Engineer: The target is a BadM/Rrf2 family transcriptional regulator from Campylobacterota, possibly just one domain of it.

Target sequence: MLLTRASEYALLSLDKIRKSEQPIGSEQLARELCIPKSFLAKILHNLAKQEILESHRGAQGGFTIKAGMDQISVYDVILAAEGKSPAVFDCTQYAENCPNGSIGGCAISPFLATFQGKIDDFLNELTLDQLFVD

Starting nanobody, numbered sequentially along the chain: EVQLVESGGGQVETGGSLRLSCQASGSVSSIRRMAWFRQRPGKEREFVATIQWRISFTTYGSSVKGRFTISRDNAKSTVYLQMNSLKPEDTAVYYCYAEQRGRRSWGQGTQVTVSS

A model of the two together, with the target as the first chain:
């Protein structure tokens, strides 16, 4: 499974924020979700940069949902949180990370490409309102 | 389904700039991402740039990064490719691409010719 802690924390944060009547700050979210504060702050910043969240300043500041939950997919959240597409295996990005060690001719490369495509399609079709069931 | 119409191609000298446009029509509400591809003479079609339709995340092919910029205007259902510092190896037919649930759509292409 290639989803990292960044994607996990992004989704958990979005679930918490969507249920709140008020903006939630990163420190409060970090405490409620038991997530490292500095790591979560970076994730929330990236989600706001991509306009999935809106950042509010001031004493009652924090984050609110900006994007429509039926319009944003899990794939979009992963891209925002990770800064890169969700690769199934690291060797698809770097030859030296390939377990086979082959350059230009990995025997399972066609399977990896097909599998990656199926994962991408699934994540792109899964919107946040479909993921988050109350 | 989605129909894609490219425009803005033409002839330009090395070091010049062009801006391509691609307007989508039909079932545009289901577009997930749009992209530009190109096919150079005697070569396979290759990736140039992509933009997510619902967020601003973009990715570029290594040969164009820093010189080309993809952008979008969702209200006009249009994606753009700003091509700067053009080189003769950028000569190609440029294709617009749209991905939507269950379908992939291609434009007919627009020729870009960079003279030396």
């Amino acid at each position: 499974m290639l989803l990292t802690r960044a994607s996990e924390y992004a989704l958990l944060s979005l679930d918490k924020i969507r249920k709140s009547e008020q903006p939630i700050g990163s420190e409060q979210l970090a405490r409620e979700l038991c997530i490292p504060k500095s790591f979560l702050a970076k994730i929330l910043h990236n989600l706001a940069k991509q306009e999935i969240l809106e950042s509010h300043r001031g004493a009652q500041g924090g984050f609110t949902i900006k994007a429509g939950m039926d319009q944003i997919s899990v794939y979009d959240v992963i891209l925002a949180a990770e800064g890169k597409s969700p690769a199934v295996f690291d060797c698809t990005q770097y030859a030296e990370n390939c377990p086979n060690g082959s350059i230009g001719g990995c025997a399972i490369s066609p399977f990896l490409a097909t599998f990656q495509g199926k994962i991408d399609d699934f994540l792109n079709e899964l919107t946040l309102d479909q993921l988050f069931v109350d | 389904e989605v129909q894609l119409v490219e425009s803005g191609g033409g002839q330009v000298e090395t070091g010049g700039s062009l801006r391509l446009s691609c307007q989508a029509s039909g079932s545009v509400s289901s577009i997930r991402r749009m992209a530009w591809f190109r096919q150079r003479p005697g070569k396979e079609r290759e990736f140039v740039a992509t933009i997510q339709w619902r967020i601003s995340f973009t990715t570029y092919g290594s040969s164009v990064k820093g010189r080309f910029t993809i952008s979008r205007d969702n209200a006009k259902s249009t994606v753009y490719l700003q091509m700067n510092s053009l080189k003769p190896e950028d000569t190609a037919v440029y294709y617009c691409y749209a991905e939507q649930r269950g379908r992939r759509s291609w434009g007919q292409g627009t020729q870009v010719t960079v003279s030396s």

None of these binders has been made or tested, so all structures and effects on binding are predictions.

What does Q52D/I55M/G102K do in the first trial?

Analyst: It is predicted to impair binding, and the variant has no reliable placement on the target. In the starting binder's CDR2, Q52 rests against target L79, and I55 against target I52 and D76. G102, in CDR3, makes no lasting contact. An aspartate at binder position 52 could be repelled by the target's D76, but the three substitutions cannot be judged separately. The starting design remains the parent sequence.

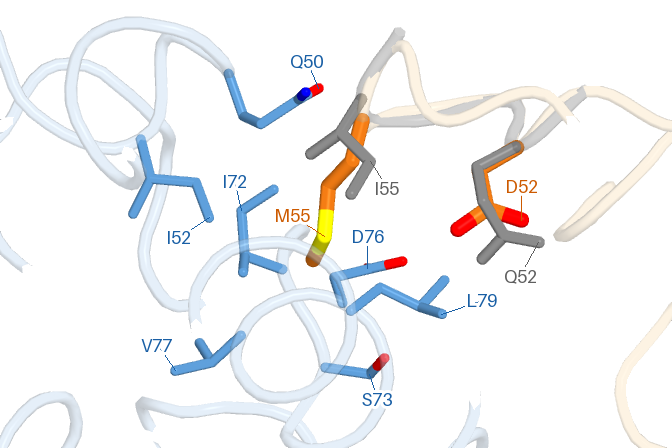
I55M and Q52D, overlaid on the parent's pose near target I52, D76 and L79, with old side chains gray, new ones orange and target residues blue. In every panel, a dashed line is a polar contact in that particular model; a bond that most other predictions lack is treated as absent in the text.

Engineer: What about R32L, in CDR1?

Analyst: Predicted affinity is about the same. The arginine lies against target N124, whereas leucine only grazes target Q71, N124, E125 and T127. The binder shifts: its R33 forms a salt bridge with target D121 and meets N124, its Q52 reaches target Y75, and its F57 loses a backbone hydrogen bond to target Q50. The gains and losses may cancel, and the substitution is not kept.

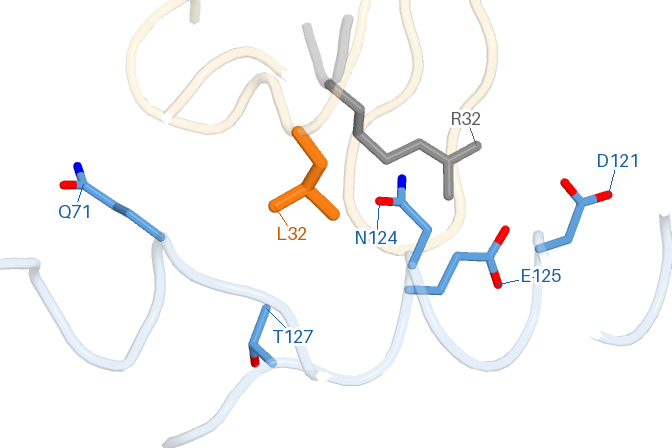
R32L with target Q71, D121, N124, E125 and T127.

Engineer: And R32Y at the same position?

Analyst: R32Y is predicted to improve binding. Tyrosine preserves the packing on target N124 and adds a hydrogen bond to target D121. Its ring offers a broad surface and its hydroxyl can donate to a carboxylate, a combination that may explain why it helps where leucine does not. Binder R33 also gains a hydrogen bond to target Y75 and a salt bridge with target D120, while binder Q52 settles against Y75. This becomes the parent sequence.

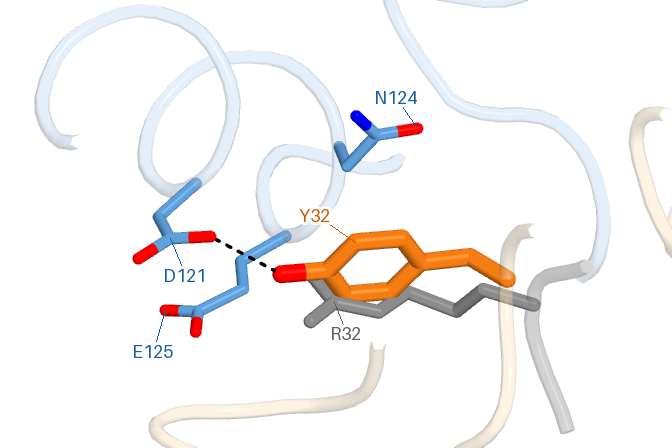
R32Y with target D121, N124 and E125.

Engineer: How does G102R fare?

Analyst: It leaves predicted affinity essentially unchanged. The CDR3 glycine only brushes target E125, and the arginine only brushes target D121. A positive charge might seem suited to these acidic neighbours, but no salt bridge forms. The parent keeps its glycine.

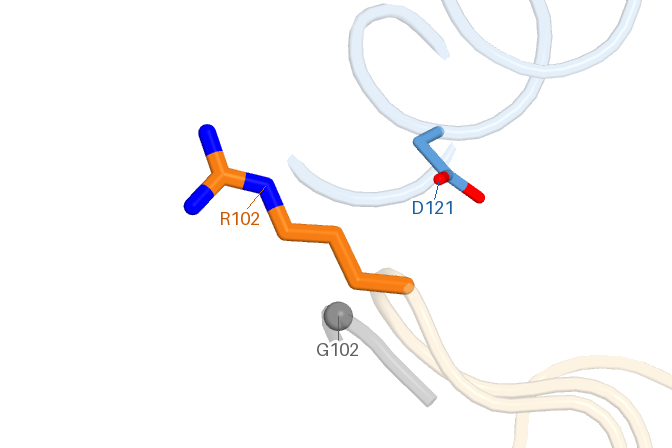
G102R with target D121.

Engineer: What happens with R33Q/Q52G/R101K?

Analyst: Predicted affinity falls sharply, and no dependable complex emerges. In the parent, R33 bonds to target Y75 and D120, Q52 packs against target Y75 and L79 and hydrogen-bonds to D76, and R101 in CDR3 lies on target E125. Glutamine removes a charge, glycine removes a whole side chain, and lysine retains the charge without arginine's flat guanidinium group. Any of these could contribute, and none is carried forward.

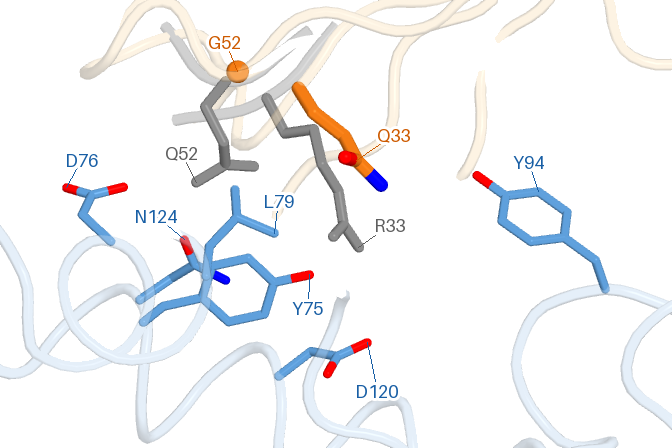
Q52G and R33Q with target Y75, D76, L79, D120 and N124.

Engineer: And Y32R/R33Q/Q52E?

Analyst: The set is predicted to impair binding severely, leaving the binder's position uncertain. It removes the tyrosine that bonds to target D121 and the arginine that pairs with target D120. It also replaces the glutamine that hydrogen-bonds to target D76 with a negative side chain. Repulsion there is plausible, though this trial does not isolate it. The parent stands.

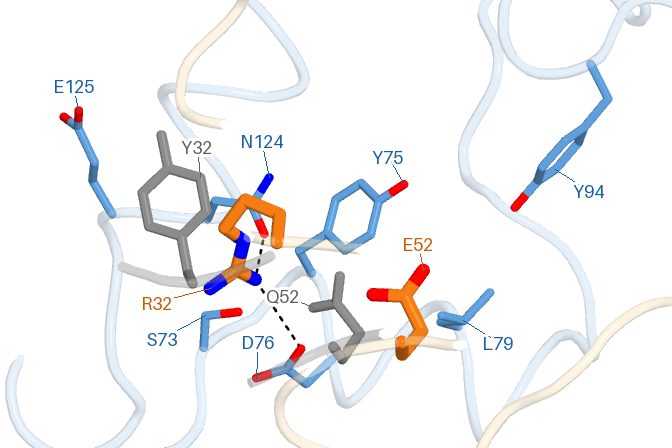
Q52E and Y32R with target Y75, D76, L79, N124 and E125.

Engineer: What does I55L do by itself?

Analyst: Predicted affinity falls. The binder's isoleucine sits against target I52 and D76, and leucine touches these along with target Q50 and L79, so the contacts do not explain the decline. The side chains are the same size but branch at different points, which suggests that shape matters here. Isoleucine stays.

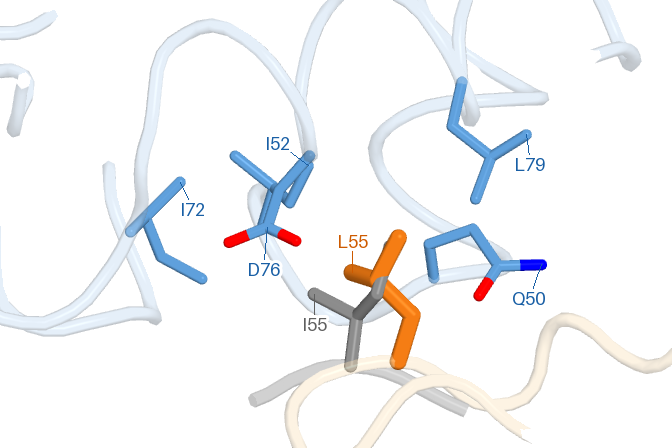
I55L with target Q50, I52, D76 and L79.

Engineer: How about its neighbour, with S56G?

Analyst: No real change in binding is predicted. The serine's backbone hydrogen-bonds to target Q50, while glycine has no persistent contact. Binder F57 also loses its backbone bond to Q50, but binder Q52 gains a hydrogen bond to target N124. The bonds to Q50 therefore seem dispensable, at least when another forms elsewhere. The parent retains serine.

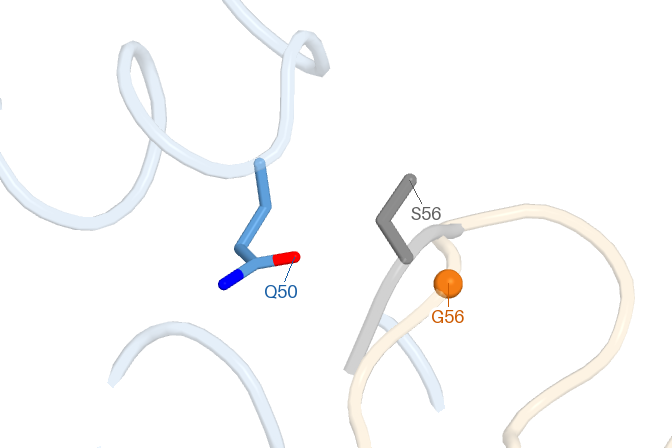
S56G with target Q50.

Engineer: What comes of Y32D/I55V/R101D?

Analyst: There is a large drop in predicted affinity, with no trustworthy binding arrangement. Aspartates replace binder residues that contact the target's acidic D121 and E125, so like charges may repel. Valine also offers less surface than isoleucine to target I52 and D76. The share of each substitution is unknown, and all are discarded.

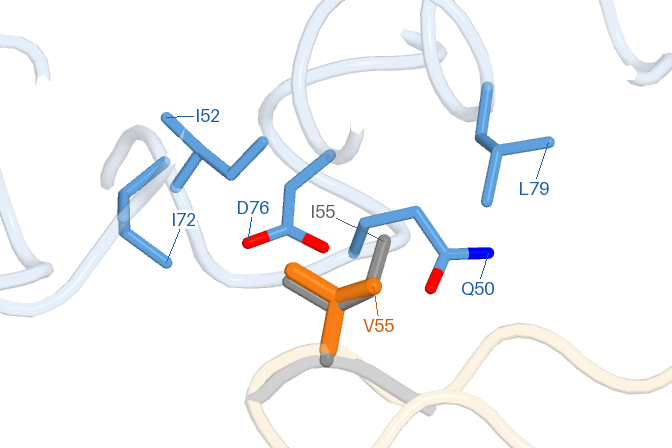
I55V, overlaid on the parent's pose, with target I52, D76 and L79.

Engineer: And R33V/T59W/R104T?

Analyst: These are predicted to impair binding greatly, and the binder finds no clear position. Valine cannot reproduce R33's bonds to target Y75 and D120, and threonine cannot replace the salt bridge from R104, in CDR3, to target D121. T59, in CDR2, has no regular contact, and what tryptophan does there is unclear. Losing the charge pairs is a possible cause. The parent is unchanged.

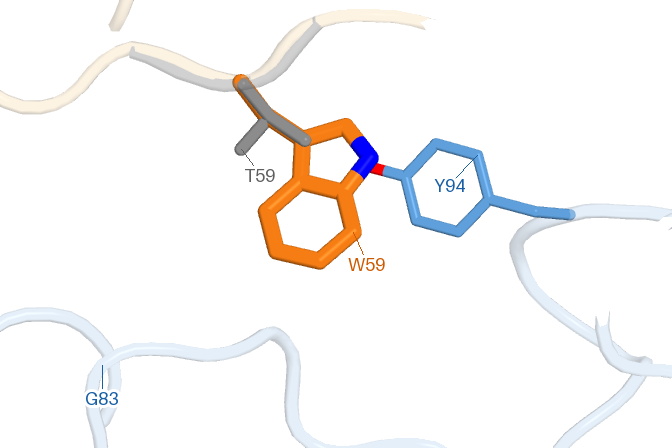
T59W, overlaid on the parent's pose, with target G83 and Y94.

Engineer: What is the effect of R54Y, in CDR2?

Analyst: Predicted affinity rises. The arginine lies against target D76 and hydrogen-bonds to the backbone of target N124, whereas tyrosine packs on target Q71. Nearby, binder Q52 gains a hydrogen bond to N124, binder I55 reaches target L79, and binder F57 reaches target K84. The ring may let CDR2 seat more snugly, outweighing the loss of binder R33's salt bridge with target D120. The parent sequence now carries R32Y/R54Y.

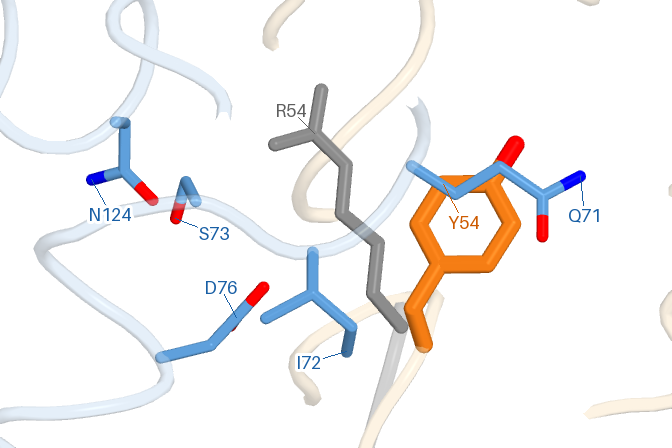
R54Y with target Q71, D76 and N124.

Engineer: How does I55T/Q100E/R104K compare with that?

Analyst: Predicted affinity falls steeply, and the modelled placement is unreliable. Threonine puts a smaller, polar side chain where I55 covers target I52, D76 and L79. Glutamate adds negative charge where Q100, in CDR3, skims target E125. Lysine could in principle maintain R104's salt bridge with target D121, but its reach and geometry differ. No single cause can be picked out, and the set is dropped.

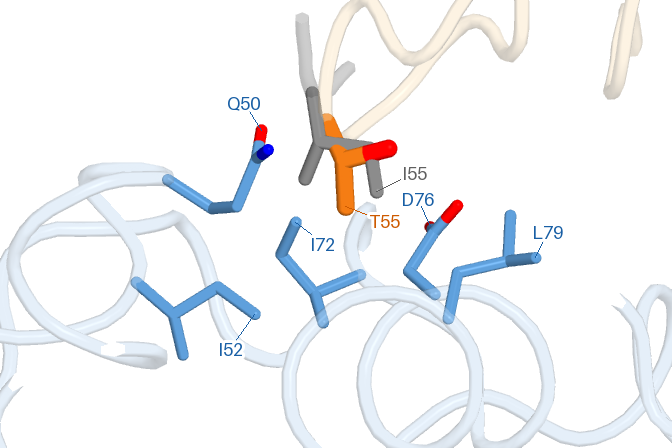
I55T, overlaid on the parent's pose, with target I52, D76 and L79.

Engineer: What about I55F/F57W/G102D?

Analyst: A major fall in affinity is predicted, again without a credible complex. The larger rings may crowd the surface where I55 meets target I52, D76 and L79, and where F57 meets target L79, G83 and K84. In this parent, G102 makes a backbone hydrogen bond to target E125, so aspartate could bring like charges together. Bulk, charge or both may be responsible. None of these is kept.

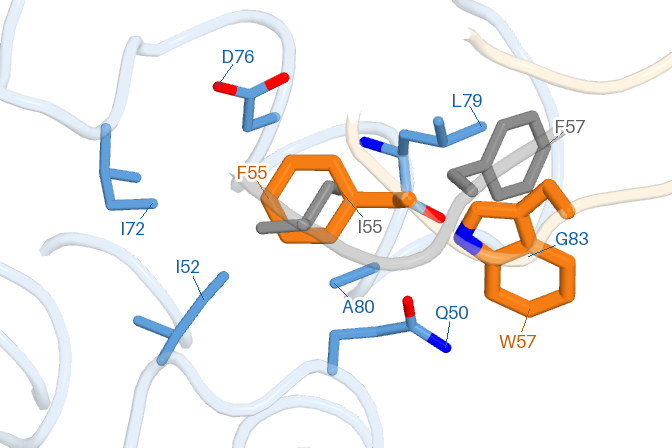
F57W and I55F with target I52, D76, L79 and G83.

Engineer: And R33T alone?

Analyst: It is predicted to impair binding heavily, with no well-defined placement left. The binder's R33 hydrogen-bonds to target Y75, and threonine is probably too short to do so. Its branching close to the backbone might also disturb CDR1. The trial shows that this parent tolerates threonine poorly, without establishing that the bond itself is essential. The substitution is rejected.

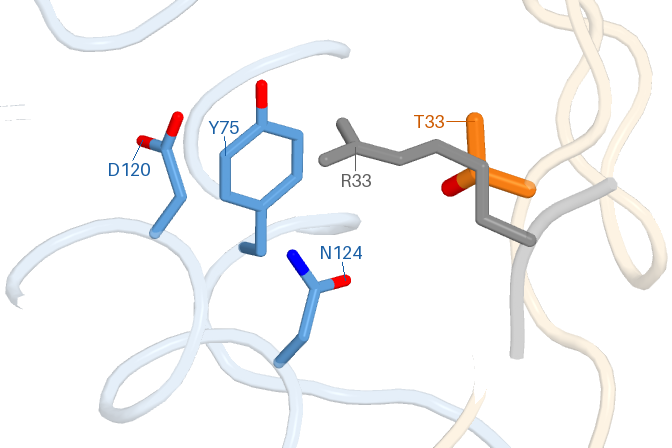
R33T with target Y75, D120 and N124.

Engineer: What does R33N/Q52R/F57Y do?

Analyst: The combination is predicted to improve binding. At binder position 52, arginine preserves the packing on target Y75 and L79 and the hydrogen bond to N124, while turning the hydrogen bond with D76 into a salt bridge. N33 has no stable contact, so the old bond to target Y75 is not required here. Y57 keeps target L79 but gives up G83 and K84.

Binder E99 also no longer sits close to the like-charged target D121, although binder G102 loses its backbone bond to target E125. The new salt bridge and reduced repulsion are plausible contributors, but no substitution can be credited alone. All three join the parent sequence.

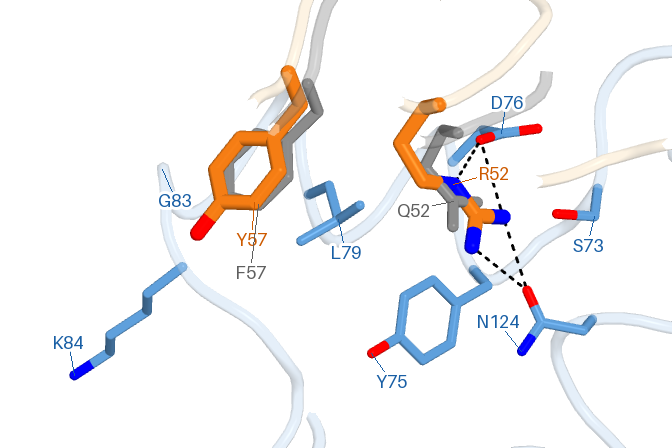
Q52R and F57Y with target Y75, D76, L79, G83, K84 and N124.

Engineer: What happens with Y54R in this background?

Analyst: Predicted affinity falls. Arginine still packs on target Q71 and adds a hydrogen bond to it, while binder Y57 gains hydrogen bonds to target Q50 and G83 and packs on G83. However, binder I55 loses target L79, and binder R101 loses its hydrogen bonds to the backbone of target Q71 and N124. As with R54Y, tyrosine seems to help by positioning other residues, so it stays.

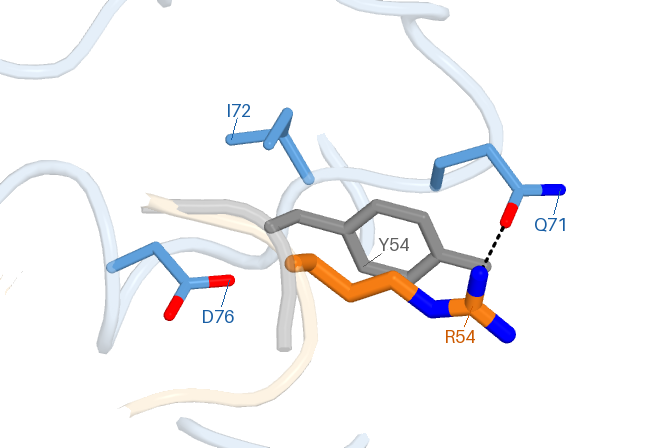
Y54R with target Q71, I72 and D76.

Engineer: Which design is best overall?

Analyst: It is R32Y/R33N/Q52R/R54Y/F57Y. Its predicted affinity is far above that of the starting design, though the modelled interface is only moderately certain.

Final sequence: EVQLVESGGGQVETGGSLRLSCQASGSVSSIYNMAWFRQRPGKEREFVATIRWYISYTTYGSSVKGRFTISRDNAKSTVYLQMNSLKPEDTAVYYCYAEQRGRRSWGQGTQVTVSS

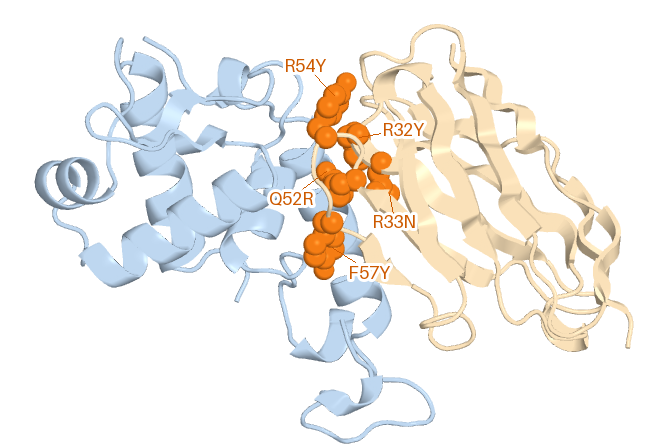
The whole final complex, with the target pale blue, the binder pale orange and the side chains that differ from the start as orange spheres.

Engineer: What does this target want from a binder?

Analyst: The predictions favor a CDR2 that combines close packing with well-placed positive charge. Binder R52 pairs with target D76, lies against Y75 and L79, and hydrogen-bonds to N124. Binder I55 covers target Q50, I52, D76 and L79, where even leucine does less well, and an aromatic ring at binder position 57 also rests on L79. Tyrosines at binder positions 32 and 54, against target N124 and Q71 respectively, have the clearest support from single substitutions.

In CDR3, R101 bonds to the backbone of target Q71 and N124 and packs on E125 and T127, while R104 pairs with target D121. Both arginines look worth keeping, although neither is varied alone. Binder positions 56 and 102 each tolerate a change without gaining from it.

The predictions argue against threonine at binder position 33, though asparagine is accepted alongside R52 and Y57. Less certainly, because the evidence comes from combined substitutions, they disfavor acidic side chains facing target D76, D121 or E125, and smaller, polar or bulkier replacements for binder I55.